# Side chains at the interface of a nanobody and a gene transfer agent protein

The target was a gene transfer agent family protein from Sphingomonadaceae.

Target sequence: MNPLRGEVPLVLGEGDAAIRLTLKLGINALCAAEQMTGKKSRAILDDMEDPRDGPSLDTIRVLVWAGLREHHPEYHLIQVGELIEEFRVPIFNRAILDGLASSFGTAEDRKSPNPRKAKPRKKTGTG

Starting nanobody, numbered sequentially along its chain: EVQLVESGGGVVQPGGSLRLSCVASRIILSRVLTAWYRQTPGNQRDWLATIMRLGLTHYADSVKGRFTVSRDNAKNTVYLQMNSLRPEDTALYYCRDENNGYWGQGTLVTVSS

Predicted structure:
């Protein structure tokens, strides 16, 4: 697993018996998700990162599936559904968000009006 | 009552093979995650392998490439095929229903010259 290449761990369960997978949500993963859903990446990411409603189950499953394709191609959508049922949604949400941030930056960075010239975020915590 | 019964253990020489079976009653193994563990005296049970409901498998590094887990749904049985056995594989082997926490009683494997 190489964090500098957009790879993040997905660890399911505890101890030595945990299932340890590598998630990579780069361009090829997003293209696969677009092909699978018929949605553009922007719509998929907006659903995933929606601060009000949170992501749909379909978005979570598709992004996990897409992110596992490089290192774990044996996981298809049905098998990813099985993982989510066994190991609960929040673990997958965190891994997806970490994977997106590793590959493309955080949601705040991507929504900047001029990402190439985005202003540095002010750190006003003098206390 | 739920029961998991392991069998197929025995004495083999190094380099040999054994196939262990785990037969379940009152639980359908294709609907749960089933795992194999082993235990040597004085130690914790070590996880070896898991088979998922749809058949995907995962292995501990120590047995990857030598052990294979499989399932026969018609017989409600999970198997552990053990090849290239070594003296350090000597242990009591257990199957476990990972979702419900049920354990079998174990089957002994001894690998010795």
């Amino acid at each position: 697993m190489n964090p500098l290449r957009g790879e993040v761990p997905l660890v399911l369960g505890e101890g030595d018996a945990a299932i340890r997978l590598t998630l990579k949500l780069g361009i090829n993963a997003l293209c696969a998700a677009e092909q699978m859903t018929g949605k553009k990446s922007r719509a998929i990411l907006d659903d995933m990162e929606d601060p009000r409603d949170g992501p749909s189950l379909d978005t979570i499953r598709v992004l996990v599936w897409a992110g596992l394709r490089e290192h774990h191609p044996e996981y298809h959508l049905i098998q990813v559904g099985e993982l989510i049922e066994e190991f609960r949604v929040p673990i997958f949400n965190r891994a997806i968000l970490d994977g997106l941030a590793s590959s493309f930056g955080t949601a705040e960075d991507r929504k900047s009006p001029n990402p190439r010239k985005a202003k540095p975020r002010k750190k006003t915590g003098t206390g | 009552e739920v029961q998991l019964v392991e069998s197929g253990g025995g004495v083999v020489q190094p380099g040999g093979s054994l196939r262990l079976s785990c037969v379940a009653s009152r639980i359908i193994l294709s609907r749960v995650l089933t795992a194999w563990y082993r235990q040597t005296p004085g130690n914790q049970r070590d996880w070896l392998a898991t088979i998922m409901r749809l058949g995907l498998t995962h292995y501990a590094d120590s047995v990857k490439g030598r052990f294979t887990v499989s399932r026969d749904n018609a017989k409600n049985t999970v198997y552990l095929q053990m090849n290239s056995l070594r003296p350090e594989d000597t242990a009591l082997y257990y199957c476990r229903d990972e979702n419900n926490g049920y354990w079998g009683q174990g089957t002994l494997v001894t690998v010795s010259s």

All structures here were predicted, and every binding outcome was computed from them rather than measured.

## CDR1 and CDR2 along the acidic helix

The first mutant carried L54N, replacing a CDR2 leucine that lay against target I78 and E82 and made a backbone hydrogen bond to E82. If tested, it was expected to come out far behind the starting design, which remained the incumbent, or best design so far. The complex could not be modelled with confidence. Asparagine is close to leucine in size but polar, so it probably made a poor partner for the target's I78.

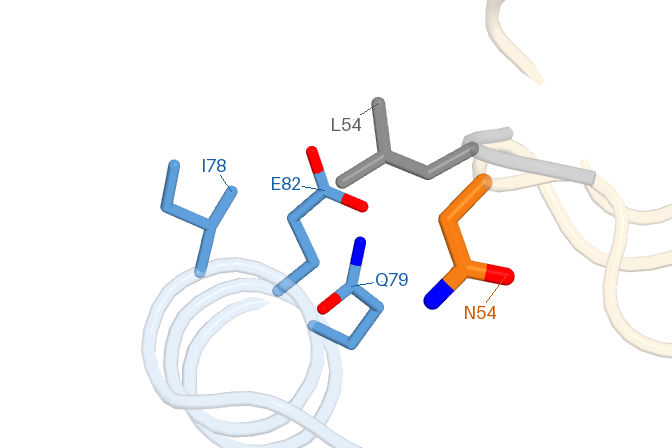
Binder mutation L54N, with the old side chain in gray, the new one in orange and target I78, Q79 and E82 in blue. The close-ups each come from a single predicted structure, whose polar contacts are dashed; the text goes by what most predictions agree on, which may be fewer bonds.

The next mutant paired L33R in CDR1 with R53H in CDR2. Binder L33 had touched target E86, while R53 had formed salt bridges with target E82, E85 and E86, besides packing against E82 and making a backbone hydrogen bond to it. Upon these mutations, the complex was predicted to form less readily. No reliable placement emerged. A short, mostly neutral histidine would struggle to replace arginine among the glutamates, although either mutation could have been responsible.

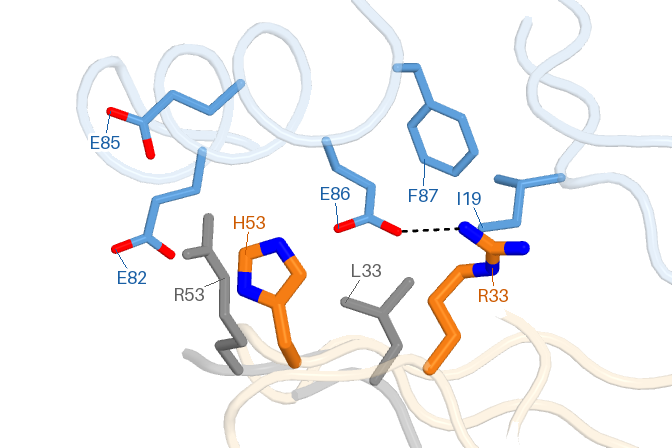
Binder mutations L33R and R53H beside target I19, E82, E85, E86 and F87.

M52N changed a CDR2 methionine that rested on target E82 and L83. The sequence containing it was predicted to bind far more loosely than the incumbent. Its position on the target was uncertain. A short amide presumably could not supply the nonpolar surface that methionine had offered.

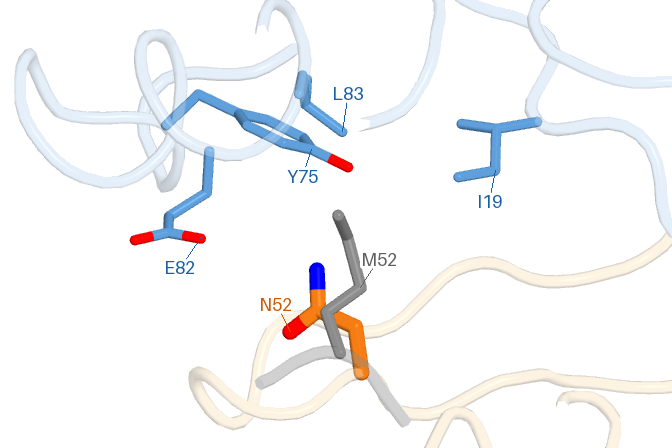
Binder mutation M52N among target I19, Y75, E82 and L83.

## CDR3 at target E86, and the CDR2 loop

N99G removed a CDR3 side chain from a residue that hydrogen-bonded to target E86. It yielded a binder modelled to grip about as firmly as the incumbent, and was not kept. Glycine made no consistent contact with the target, suggesting that the hydrogen bond was worth little, as is common when water can substitute.

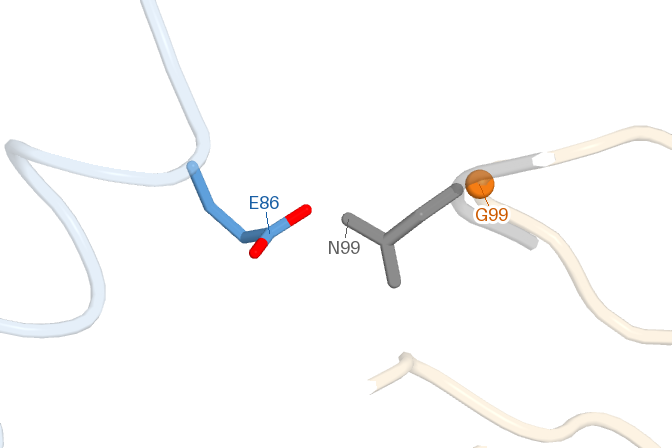
Binder mutation N99G near target E86.

L54I exchanged the leucine on target I78 and E82 for its isomer. As a result, predicted affinity was lost. No dependable model of the complex was obtained. Since both residues are hydrophobic, shape was the likelier cause: isoleucine branches next to the backbone, which here took part in a hydrogen bond.

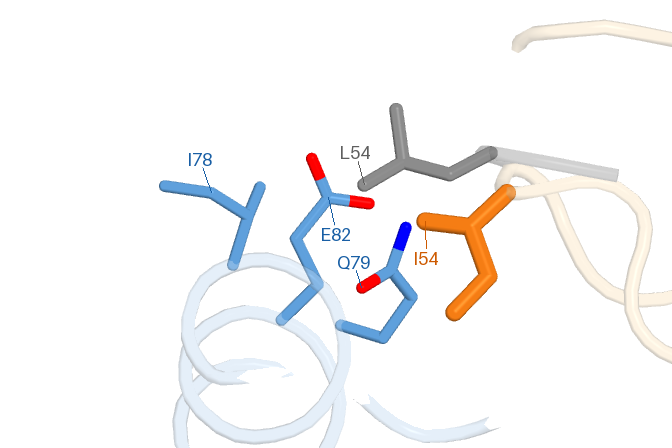
Binder mutation L54I beside target I78, Q79 and E82.

R53F and L56I together replaced the arginine that bridged the target's glutamates and a CDR2 leucine lying on target E74, Y75 and Q79. Their computed effect on binding, judged against the incumbent, was a large reduction. The binder found no convincing position. Phenylalanine cannot form salt bridges, a plausible cause, though this mutant alone could not separate the two mutations.

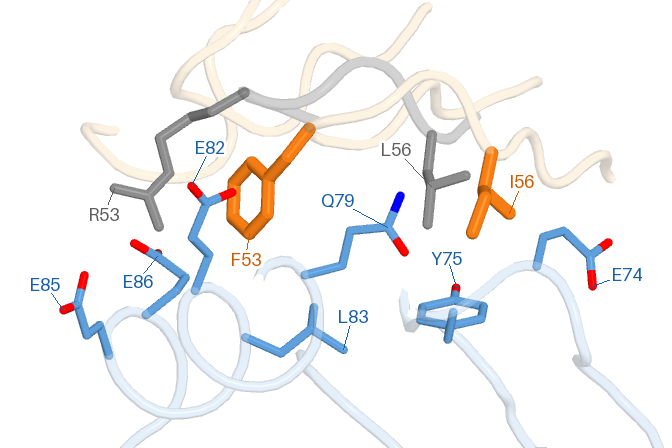
Binder mutations R53F and L56I with target E74, Y75, Q79, E82, E85 and E86.

N99Y put an aromatic ring in place of the CDR3 asparagine bonded to target E86. If tested, this mutant was expected to finish far behind the incumbent. Its contacts could not be established. Because glycine had been tolerated here, the added bulk was a likelier problem than loss of the asparagine's hydrogen bond.

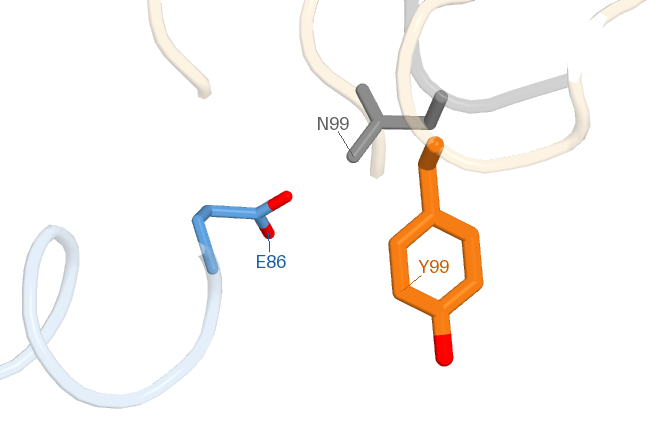
Binder mutation N99Y near target E86.

## The surface around target I19, Y75 and L83

Another mutant combined M52L and L54F, where methionine had touched target E82 and L83 and leucine had touched target I78 and E82. Upon this double mutation, the modelled complex formed about as readily, and the incumbent stayed. Binder L52 now met target I19 and Y75, and F54 spread over target Y75, Q79, E82 and L83. Binder R53, however, lost its backbone hydrogen bond to target E82, which may have offset the new packing.

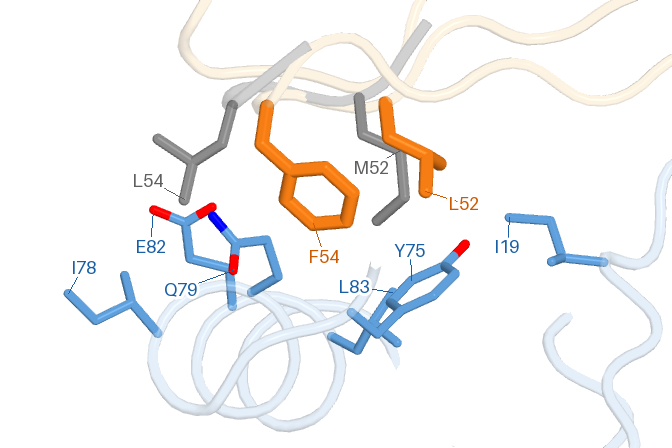
Binder mutations M52L and L54F among target I19, Y75, I78, Q79, E82 and L83.

M52L was then made alone, again replacing the methionine on target E82 and L83. The sequence containing it was predicted to bind more tightly and became the incumbent. The leucine only grazed target I19, Y75, E82 and L83, so contacts did not explain the gain; a less flexible side chain may have helped. The comparison also implied that L54F had cancelled this benefit in the previous mutant.

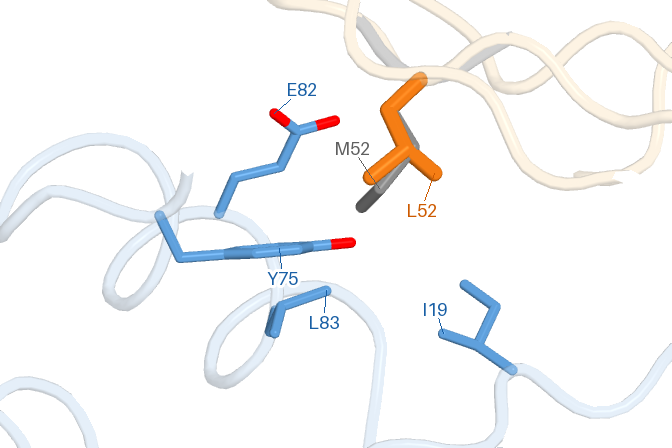
Binder mutation M52L among target I19, Y75, E82 and L83.

On that background, L33W and L54Y replaced two leucines, the first touching target E86 and the second target I78 and E82. They yielded a binder predicted to grip more firmly than the incumbent, and both were carried forward. Binder W33 reached target I19, L83, E86 and F87 and hydrogen-bonded to E82. Binder Y54 kept the leucine's contacts, while L52 settled against target E82. Tryptophan's broad ring and NH donor seemed well suited to a hydrophobic patch edged by carboxylates, but neither mutation was tried alone, so the credit belonged to the pair.

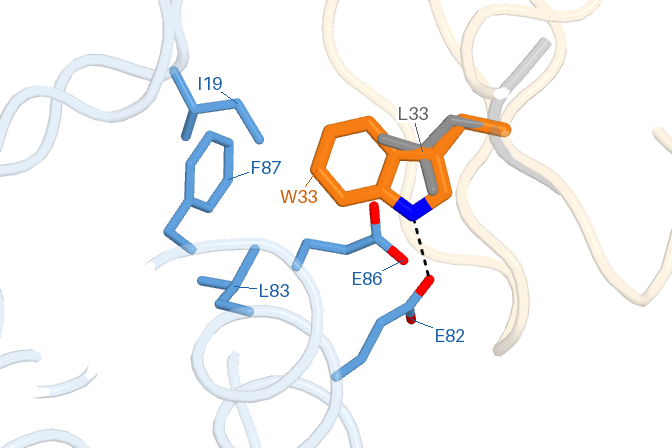
Binder mutation L33W with target I19, E82, L83, E86 and F87.

L56I, this time alone, altered the leucine on target E74, Y75 and Q79. As a result, predicted affinity was gained, and the mutant became the incumbent. Isoleucine touched the same residues, leaving a subtly better fit as only a possible explanation. The result also pointed to R53F as the likely liability in the earlier pairing, although the background had since changed.

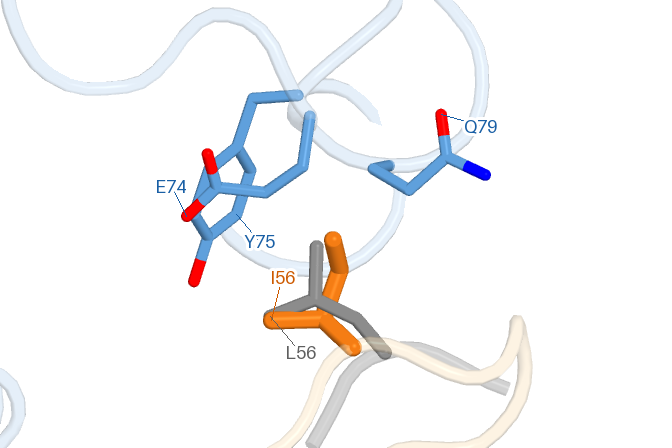
Binder mutation L56I beside target E74, Y75 and Q79.

W33I and Y54P came next. In the incumbent, W33 covered target I19, L83, E86 and F87, Y54 lay on target I78, Q79 and E82, and both hydrogen-bonded to E82. The computed effect on binding was a large reduction. No trustworthy arrangement of the two proteins resulted. Isoleucine lacks tryptophan's reach and donor, while proline has no backbone NH and constrains a loop, so either could have disrupted the contacts around target E82.

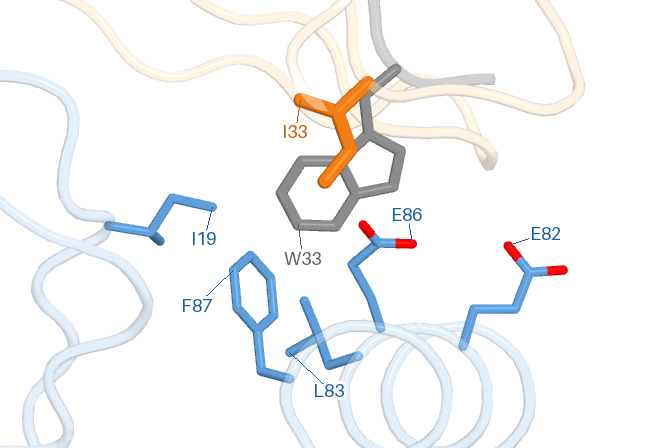
Binder mutation W33I with target I19, E82, L83, E86 and F87.

W33N and I56F replaced that same tryptophan and the isoleucine on target E74, Y75 and Q79. If tested, the mutant was expected to fall far behind the incumbent. The binder shifted: its N33 made only a hydrogen bond to target E86, its F56 met target I19, Y75, Q79 and L83, and its H58 gained a hydrogen bond to the backbone of target A18. Binder L52 and R53 both stopped packing against target E82, and R53 lost its backbone bond there. The new contacts apparently could not repay those losses.

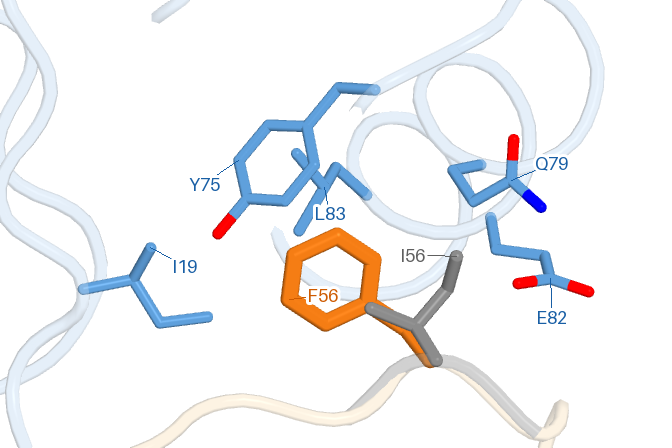
Binder mutation I56F with target I19, Y75, Q79, E82 and L83, the old binder overlaid on the new pose.

## CDR2 around target E82

L52Y and R53G changed the leucine touching target I19 and E82 and the arginine paired with target E82, E85 and E86. Upon these mutations, the complex was predicted to form far less readily. Its geometry was unresolved. Glycine gave up the positive charge and tyrosine may have crowded the interface, but their shares could not be separated.

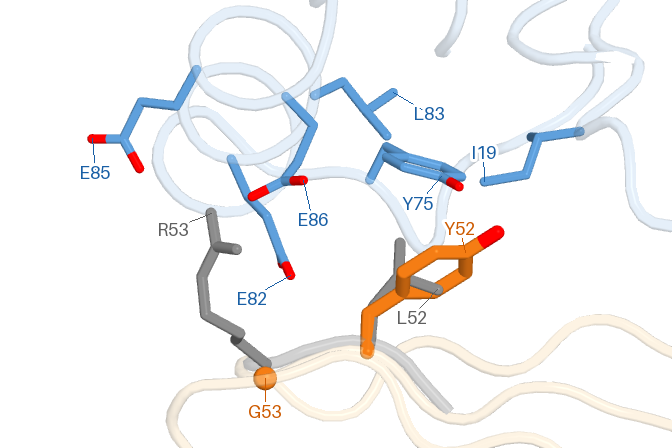
Binder mutations L52Y and R53G, overlaid on the earlier design's pose, with target I19, Y75, E82, L83, E85 and E86.

Y54R placed a positive charge where tyrosine had lain on target I78, Q79 and E82. The sequence containing it was modelled to bind far more loosely. Binder R54 touched target E82 and formed a salt bridge with E85, but the binder moved. Its W33 lost both the hydrogen bond to target E82 and the contact with L83, and its L52 came away from target E82. Even on an acidic surface, an added salt bridge seemed worth less than the packing it displaced.

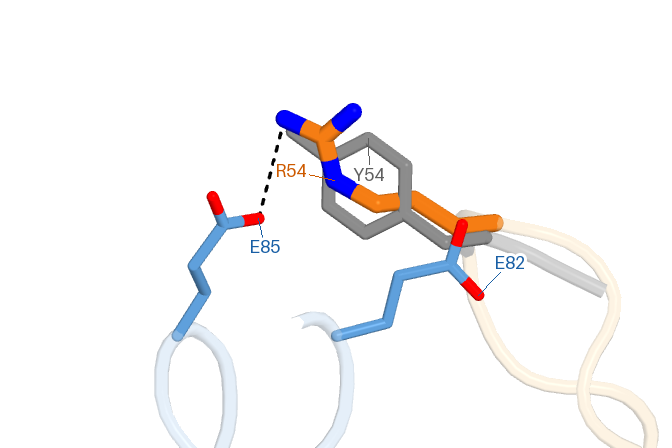
Binder mutation Y54R with target E82 and E85, the old binder overlaid on the new pose.

R53Q and Y54M replaced the arginine among the target's glutamates and the tyrosine on target I78, Q79 and E82. They yielded a binder predicted to grip far less firmly than the incumbent. The model was too uncertain to show contacts. Glutamine can donate hydrogen bonds but has no charge, and methionine is more flexible than a ring, so both may have contributed.

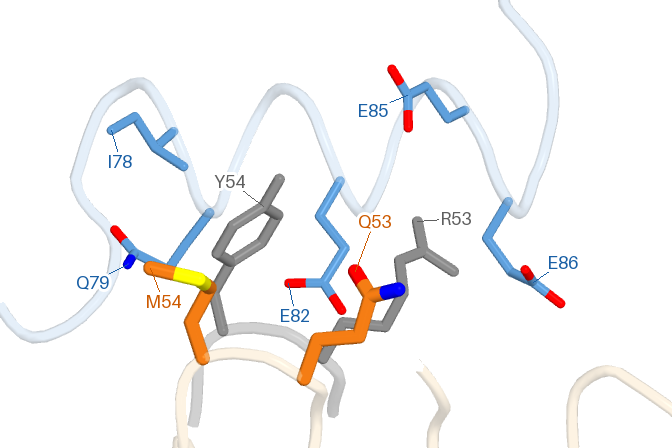
Binder mutations R53Q and Y54M beside target I78, Q79, E82, E85 and E86.

L52K substituted lysine for the leucine against target I19 and E82. As a result, much predicted affinity was lost. The binder could not be placed reliably. Despite the nearby glutamate, this site probably needed a nonpolar side chain, a reading that also fitted M52N.

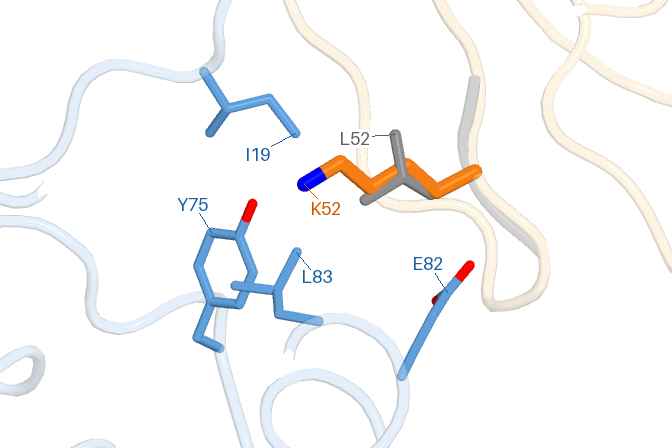
Binder mutation L52K, overlaid on the earlier design's pose, with target I19, Y75, E82 and L83.

## The whole interface

The best design carried L33W, M52L, L54Y and L56I. Its interface was modelled with confidence, and it was predicted to bind far better than the starting nanobody.

Final sequence: EVQLVESGGGVVQPGGSLRLSCVASRIILSRVWTAWYRQTPGNQRDWLATILRYGITHYADSVKGRFTVSRDNAKNTVYLQMNSLRPEDTALYYCRDENNGYWGQGTLVTVSS

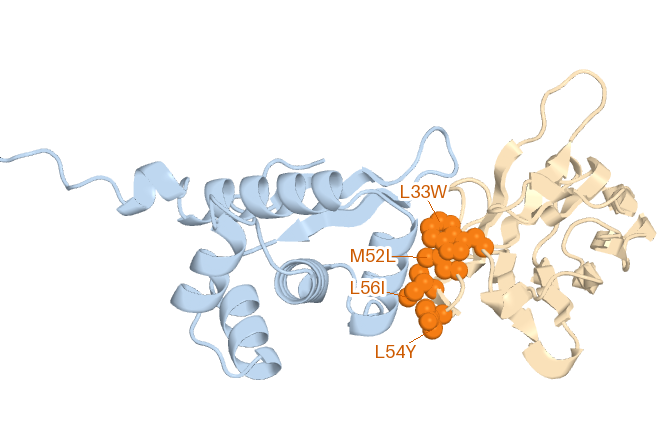
The final complex, with the target in pale blue, the binder in pale orange and side chains that differ from the start as orange spheres.

The predictions favored a binder that surrounded target E82 with packing and hydrogen bonds while covering the hydrophobic residues nearby. In CDR2, that meant leucine at 52, arginine at 53 to meet target E82, E85 and E86, and isoleucine at 56 against target Y75. Tryptophan at binder position 33 and tyrosine at 54 were favored as a pair. Binder W47, on target D16 and A17, and binder H58, on target I19 and Y75, also lined the interface but were never varied. Binder position 99 accepted asparagine or glycine.

The predictions argued against polar or charged side chains at binder positions 52 and 54, isoleucine or probably phenylalanine at 54, and a bulky ring at 99. Every mutant that gave up binder R53 or W33 also fared worse, though always alongside a second mutation. Overall, they favored keeping the arginine at the target's glutamates and refining the nonpolar fit around it, rather than adding more positive charge.